# Side-chain replacements in a nanobody against a YbjN domain protein

The target was a bacterial YbjN domain-containing protein, possibly a single domain of it. The site lay along several of its strands, with neighboring loops and helices at the edges.

Target sequence: MSVARDPTSLARIQGDVQPVTDDSLKATLDGMGYEPKKLSKGFLISIKRDSWTYYIQLVLSSDSSKLGFNSNLGAVESPEAVTAEQWKKLLVSNEDIDPSFFYFDESHKKLYLHRSLDNRSLSASFLRQQIDNFCANIKSTGDLWKFTK

Starting nanobody (VHH), 126 residues: QVQLQESGGGLVQAGGSLRLSCAASGNSFSDYIFGWYRQAPGKERELVASINFSGGTDYADSVKGRFTISRDNAKNTVYLQMNSLKPEDTAVYYCAAALAWTYRDGDDLFARRGYWGQGTQVTVSS

Predicted starting complex, target first:
Amino acid sequence: MSVARDPTSLARIQGDVQPVTDDSLKATLDGMGYEPKKLSKGFLISIKRDSWTYYIQLVLSSDSSKLGFNSNLGAVESPEAVTAEQWKKLLVSNEDIDPSFFYFDESHKKLYLHRSLDNRSLSASFLRQQIDNFCANIKSTGDLWKFTK
Amino acid sequence: QVQLQESGGGLVQAGGSLRLSCAASGNSFSDYIFGWYRQAPGKERELVASINFSGGTDYADSVKGRFTISRDNAKNTVYLQMNSLKPEDTAVYYCAAALAWTYRDGDDLFARRGYWGQGTQVTVSS
């Protein structure tokens, strides 16, 4: 039973799910109706839903092993003016929004919500679900980061 | 990082038209949302029109149907076409840019630290 195994054939046998590339990510987002816009890194989509406008950057890691979601939640010009209680509430909320988490970009003084997915077996339906859940996490935490500008 | 320079202001008769331009320097023009604000003497600065990176626009009620915001990503320029001008449109007009970020309806799109031009005077004589 010596079957010539074409790498392309094996990928098709595994359910036609491939690691995304920038091109296939764009095509998938286009097919979902998101109209992705190319940035210097990755793509930006916007979603108007439930009295919010969500901006989500989708970026492959440098080795393409991860697909990251970033949403800019605004600037924190004076981080020291934000109280310990305000920072603690963001950390506590991570229990409720996993696998999303807040991070602070100290160099640019901006707060982000982030999520990272393995770039493996990313179907269109799974990606849509991840995007929807990410938006839900932003909405549900909105009162916690009102101190951003 | 972006720098903005407005042009196209001036004196115009009521009922006339002007087109304001906002030239943006720097990379990544397409990553920004843009707005036009105006400030009349003794009044607070107000958002007149905005345009996001996907082309969606919004207008103050006082200018709907008369003003049109547009962007030309190839020329790194934002425009405000102002038609049927009235004396109450007299103000300094400012171009503003901000990186796209997530917000609730009713948030001031540029109150979060946007980039601003120097402004251009528009005077509408009756």
């Amino acid at each position: 039973m010596s079957v010539a195994r074409d790498p392309t054939s094996l990928a098709r046998i595994q359910g036609d799910v491939q690691p995304v590339t920038d091109d296939s990510l764009k095509a998938t987002l286009d097919g979902m109706g998101y109209e992705p816009k190319k940035l210097s890194k990755g793509f930006l989509i916007s979603i108007k839903r439930d009295s919010w406008t969500y901006y989500i950057q989708l970026v492959l890691s440098s080795d393409s092993s991860k697909l990251g979601f970033n949403s800019n939640l605004g600037a924190v010009e004076s981080p020291e003016a934000v109280t310990a209680e305000q920072w603690k509430k963001l950390l506590v909320s991570n229990e409720d929004i996993d696998p999303s988490f807040f991070y602070f970009d100290e160099s640019h003084k901006k707060l982000y919500l982030h999520r990272s997915l393995d770039n493996r077996s990313l179907s269109a339906s799974f990606l849509r679900q991840q995007i929807d859940n990410f938006c839900a996490n932003i909405k549900s935490t909105g009162d916690l980061w009102k101190f951003t500008k | 990082q972006v720098q903005l320079q407005e042009s196209g202001g001036g004196l115009v008769q009521a009922g006339g038209s002007l087109r304001l331009s906002c030239a943006a320097s720097g990379n990544s023009f397409s990553d920004y949302i843009f707005g036009w604000y105006r400030q009349a003497p003794g009044k607070e600065r107000e958002l007149v029109a905005s345009i996001n990176f996907s082309g969606g626009t919004d207008y103050a009620d006082s200018v709907k149907g008369r003003f049109t915001i547009s962007r030309d990503n190839a020329k790194n320029t934002v425009y405000l076409q102002m038609n049927s001008l009235k004396p109450e449109d007299t103000a300094v007009y400012y171009c503003a840019a901000a990186l796209a970020w997530t917000y609730r309806d009713g948030d001031d799109l540029f109150a979060r630290r946007g980039y601003w031009g120097q402004g251009t005077q528009v005077t509408v004589s009756s």

Numbering is sequential along each chain and follows no antibody scheme. All structures and binding outcomes were predicted, and none was tested by experiment. The starting binder could not be placed on the target with confidence.

## Trial 1: Ala100Gly

In a word, the prediction for Ala100Gly was neutral. Removing this CDR3 methyl group left the binder's position uncertain, so there were no reliable contacts to compare.

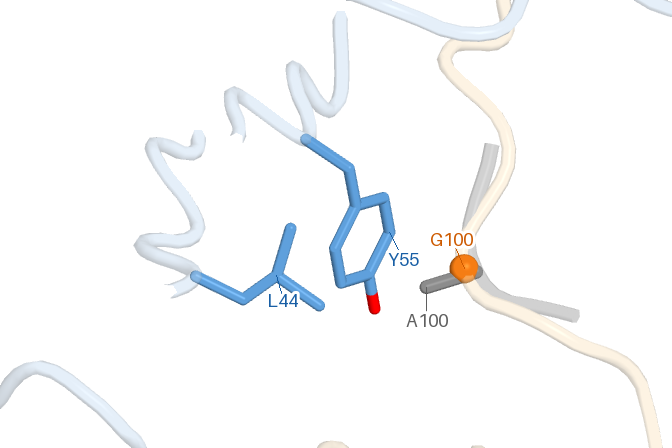
Ala100Gly near target Leu44 and Tyr55, with the old side chain gray, the new one orange and target residues blue. These views use one predicted model apiece and draw its polar contacts as dashes; the text goes by what most predictions agree on, which may be fewer bonds.

## Trial 2: Asp31Glu

Predicted binding by the Asp31Glu variant resembled that of the starting design. The longer CDR1 acid only grazed target Leu39, and the replacement was dropped.

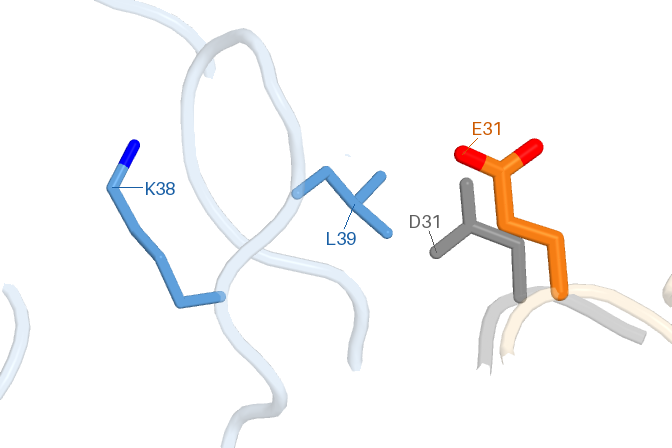
Asp31Glu near target Lys38 and Leu39.

## Trial 3: Trp101Ile

Adding Trp101Ile was expected to tighten binding. The previously unplaced binder settled with CDR3 Ile101 against target Asn72, Leu73 and Gly74. A compact hydrophobic side chain probably fitted this strand better than a broad indole. This became the best design so far.

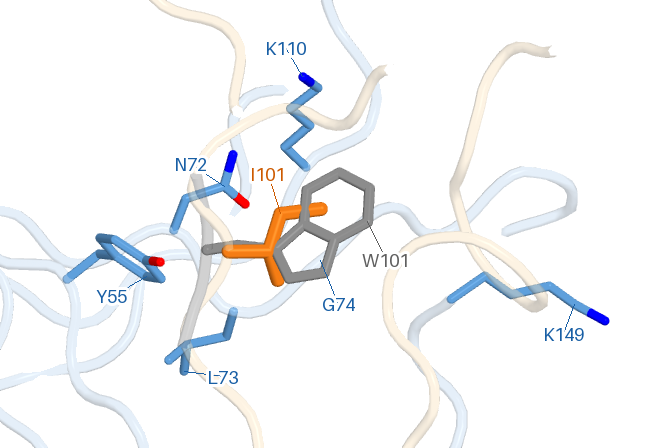
Trp101Ile beside target Asn72, Leu73 and Gly74.

## Trial 4: Asp31Val and Asp105Gln

Bearing Asp31Val and Asp105Gln, the binder had about the same predicted strength. Val31 brushed target Leu39, as aspartate had. In CDR3, Gln105 kept the backbone hydrogen bond and packing with target Ser51 but lost the aspartate's contacts with target Trp52 and Thr53. Neither replacement was kept.

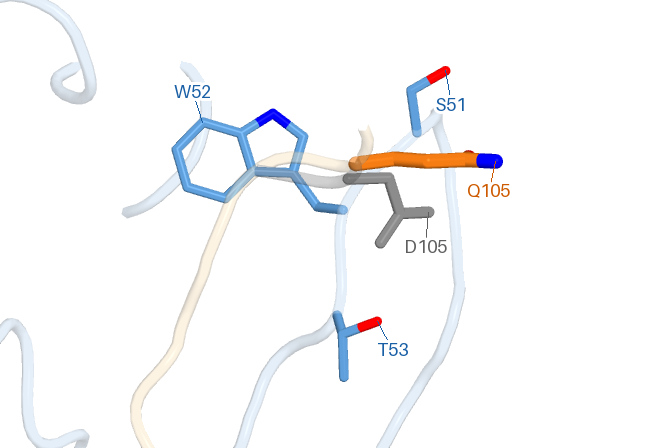
Asp105Gln beside target Ser51, Trp52 and Thr53.

## Trial 5: Arg104Gly

The predicted verdict on Arg104Gly was better. CDR3 Arg104 had packed on target Trp52 and formed a salt bridge with Asp143, but also sat near the like-charged Lys146. Glycine barely reached target Ser51 and Trp52. Relief of repulsion, or a more flexible loop, may have outweighed the lost contacts. Gly104 was carried forward.

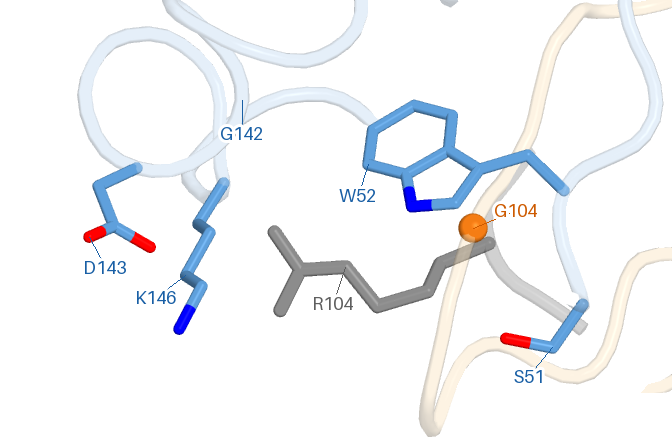
Arg104Gly near target Trp52, Asp143 and Lys146.

## Trial 6: Tyr103Trp

Modelled binding by the Tyr103Trp variant trailed that of the best design so far. Both CDR3 residues packed on target Thr53 and bonded to it through the backbone. Tryptophan added contact with target Tyr55 but lost a second hydrogen bond to Thr53, perhaps the more valuable interaction. Tyr103 stayed.

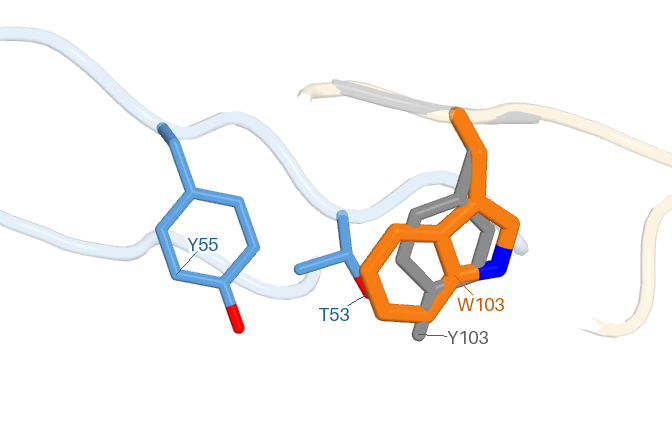
Tyr103Trp beside target Thr53 and Tyr55.

## Trial 7: Ile33Ser and Asp58Tyr

Adding Ile33Ser and Asp58Tyr was expected to weaken binding. CDR1 Ile33 had rested on target Tyr55, while CDR2 Asp58 had skimmed target Lys48. Neither new residue made steady contact. Losing hydrophobic cover on the Tyr55 ring was a plausible cause, though the replacements were not separated. Both were discarded.

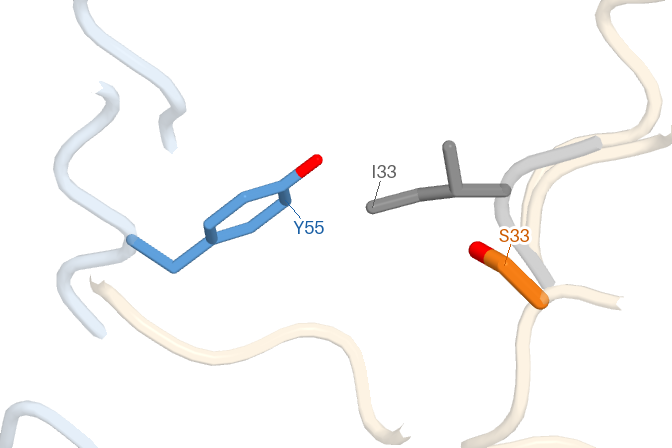
Ile33Ser near target Tyr55.

## Trial 8: Asp31Thr and Leu99Glu

With Asp31Thr and Leu99Glu, the binder was predicted to bind more strongly. Asp31, which by then formed a salt bridge with target Lys37, gave way to a threonine that only brushed Leu39. In CDR3, Leu99 had lacked a steady partner, whereas Glu99 paired with target Lys110. The new bridge may have been the more useful one, but neither replacement was tested alone. Both were kept.

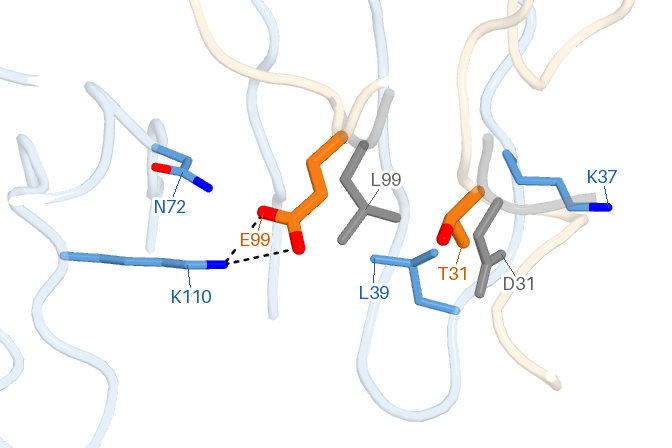
Leu99Glu and Asp31Thr with target Lys37, Leu39 and Lys110.

## Trial 9: Glu99Ala and Arg113Glu

Glu99Ala with Arg113Glu came out far worse in the prediction. Alanine abolished the salt bridge to target Lys110. CDR3 Arg113 had packed on target Lys149 and hydrogen-bonded to its backbone, while glutamate only grazed it and Ala75. Either loss could have mattered, and new contacts from binder Arg112 did not compensate. The pair was dropped.

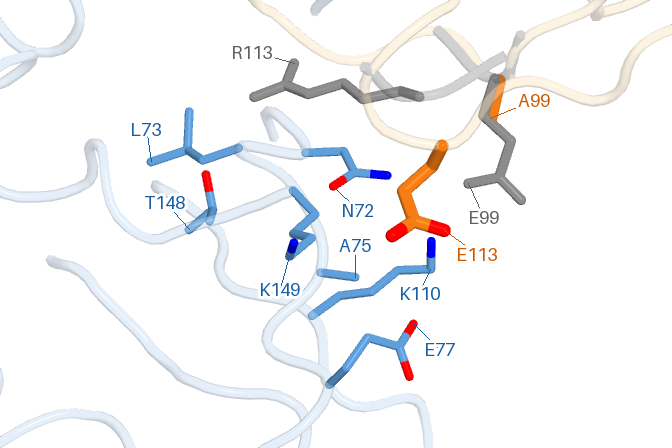
Arg113Glu and Glu99Ala with target Ala75, Lys110 and Lys149.

## Trial 10: Ala100Ile

Computed binding by the Ala100Ile variant fell far behind that of the best design so far. Alanine had packed on target Tyr55, but with isoleucine the binder could no longer be placed reliably. The branched side chain was probably too bulky for this spot, and it was not kept.

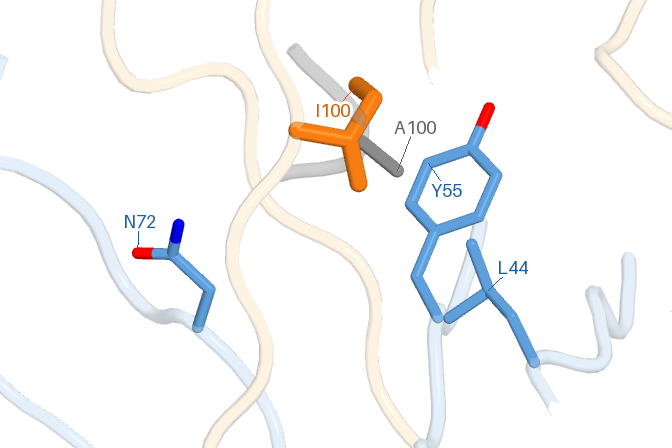
Ala100Ile laid onto the earlier design's pose, near target Leu44, Tyr55 and Asn72.

## Trial 11: Phe53Trp

Adding Phe53Trp was expected to make binding much weaker. Phe53, in the binder's CDR2, had packed on target Lys37, Leu44, Ile45, Ser46 and Tyr55. Tryptophan lost Ser46 and Tyr55, and binder Asn52 and Asp58 lost their bonds to target Ser46 and Lys48. The larger ring apparently could not sit the same way, so phenylalanine stayed.

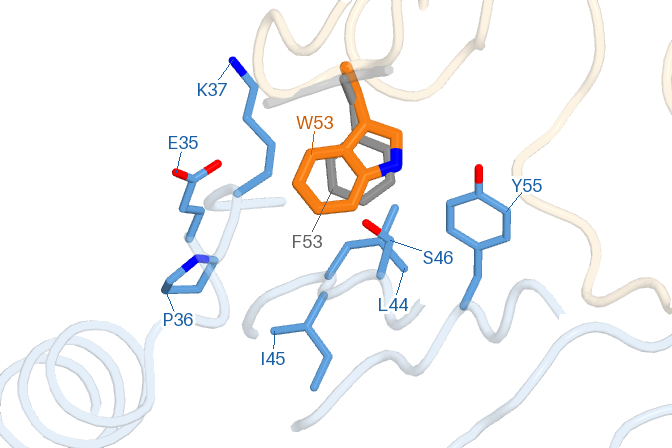
Phe53Trp among target Lys37, Leu44, Ile45, Ser46 and Tyr55.

## Trial 12: Ala100Pro

Bearing Ala100Pro, the binder held the target more strongly in the model. Proline kept alanine's contact with target Tyr55 and added Leu44, while binder Tyr103 also reached Tyr55. Binder Asp58 lost its salt bridge and Arg113 its hydrogen bond. The compact ring may have filled space and stiffened CDR3 without isoleucine's protruding bulk. Pro100 joined the best design so far.

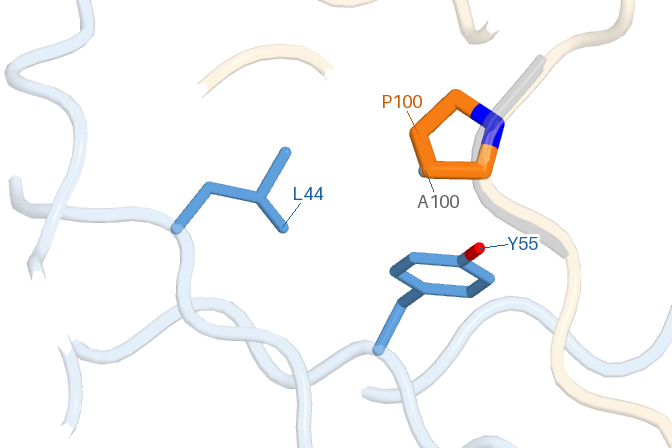
Ala100Pro beside target Leu44 and Tyr55.

## Trial 13: Phe53Leu

In short, Phe53Leu was predicted to be much worse. Leucine retained target Lys37 and Leu44 but lost Ile45, Ser46 and Tyr55, and binder Ser54 and Asp105 lost hydrogen bonds. Hydrophobicity without the flat ring seemed insufficient, and the replacement was dropped.

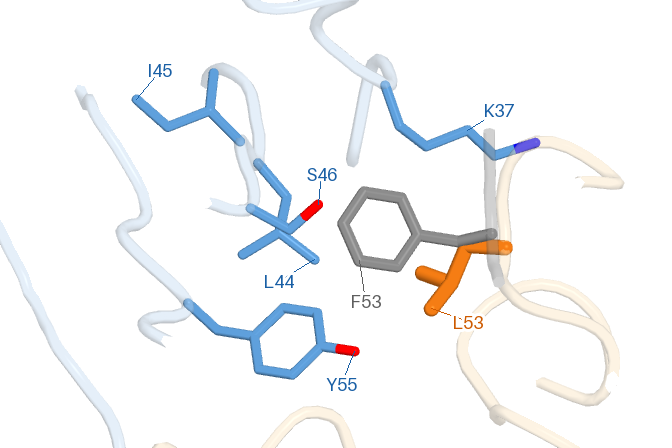
Phe53Leu among target Lys37, Leu44, Ile45, Ser46 and Tyr55.

## Trial 14: Arg112Tyr

Predicted binding by the Arg112Tyr variant lagged far behind that of the best design so far. CDR3 Arg112 had only grazed target Lys149. Tyrosine instead packed on target Thr8 and Ala11 as the binder shifted, and binder Phe53, Ser54 and Tyr103 each lost contacts. Arginine's light contact did not explain the shift. Arg112 stayed.

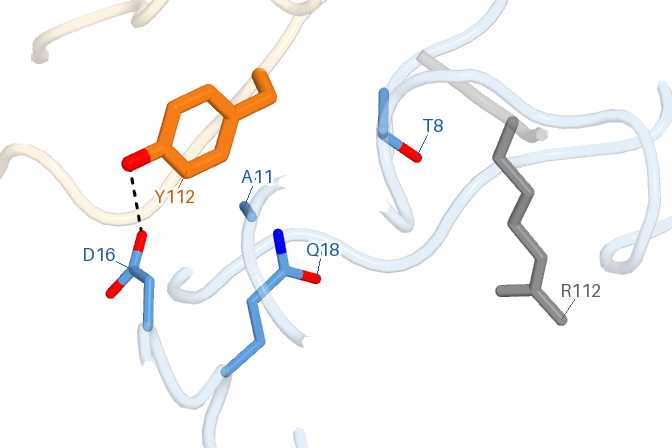
Arg112Tyr near target Thr8 and Ala11, with the old binder laid onto the new pose.

## Trial 15: Phe53Tyr and Thr102Met

Adding Phe53Tyr and Thr102Met was expected to weaken binding greatly. Binder Tyr53 gained a hydrogen bond to the backbone of target Ser46 but lost Ile45. In CDR3, Met102 reached target Ile138 and Trp145 and kept the backbone bond to Asn72. However, it gave up threonine's packing on target Trp52 and its hydrogen bonds to Ser71 and the Tyr55 backbone. Losing that hydroxyl may have been costly, but the two effects were not separated. Neither replacement was kept.

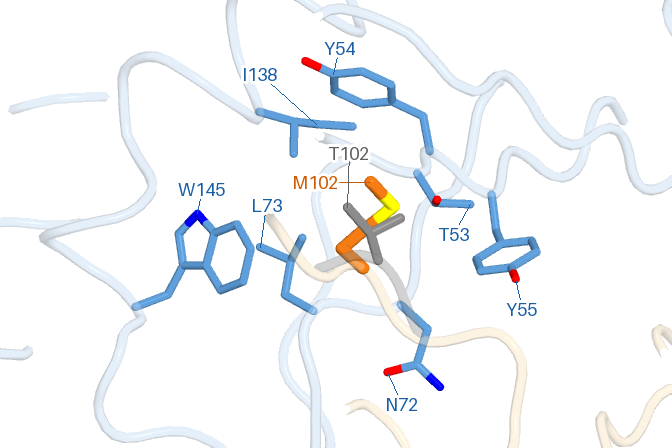
Thr102Met among target Tyr54, Tyr55, Asn72, Leu73, Ile138 and Trp145.

## Trial 16: Phe53Met

Bearing Phe53Met, the binder was predicted to bind less strongly. Methionine still touched target Lys37, Leu44 and Tyr55 but missed Ile45 and Ser46, and binder Tyr103 lost contact with Tyr55. Its flexible chain seemed to mimic the ring only partly, so Phe53 remained.

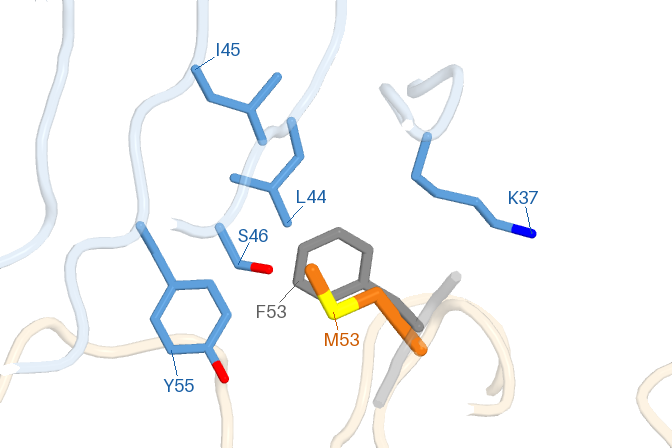
Phe53Met among target Lys37, Leu44, Ile45, Ser46 and Tyr55.

## What this target wants from a binder

The best design overall came from trial 12 and carried Asp31Thr, Leu99Glu, Ala100Pro, Trp101Ile and Arg104Gly. It had a confidently modelled interface and far better predicted binding than the start.

Final sequence: QVQLQESGGGLVQAGGSLRLSCAASGNSFSTYIFGWYRQAPGKERELVASINFSGGTDYADSVKGRFTISRDNAKNTVYLQMNSLKPEDTAVYYCAAAEPITYGDGDDLFARRGYWGQGTQVTVSS

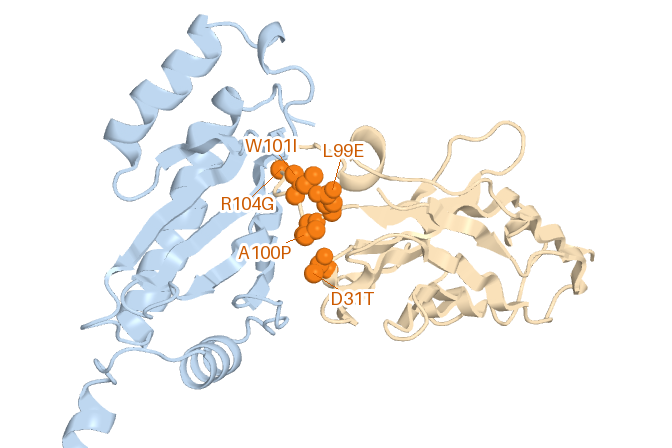
The final complex, with the target pale blue, the binder pale orange and side chains that differ from the start as orange spheres.

The predictions favored a CDR3 fitted closely to the target's strands, with compact Pro100 against Leu44 and Tyr55 and aliphatic Ile101 against Asn72 through Gly74. Binder Thr102, Tyr103 and Asp105 supplied hydrogen bonds, including backbone pairings with target Asn72, Thr53 and Ser51 respectively. Glycine was preferred to arginine at binder position 104.

Outside CDR3, the predictions favored phenylalanine at binder position 53, where every alternative covered less of its patch. Binder Ser54 bonded to the backbone of target Glu35. An acid at 99 facing target Lys110, a hydrophobic residue at 33 and arginine at 113 also appeared useful, though that evidence came from paired replacements. Position 31 seemed tolerant.

The predictions argued against branched bulk at binder position 100, tryptophan at 53, 101 or 103, and tyrosine at 112. They also suggested caution in trading the hydroxyl of Thr102 for more hydrophobic contact.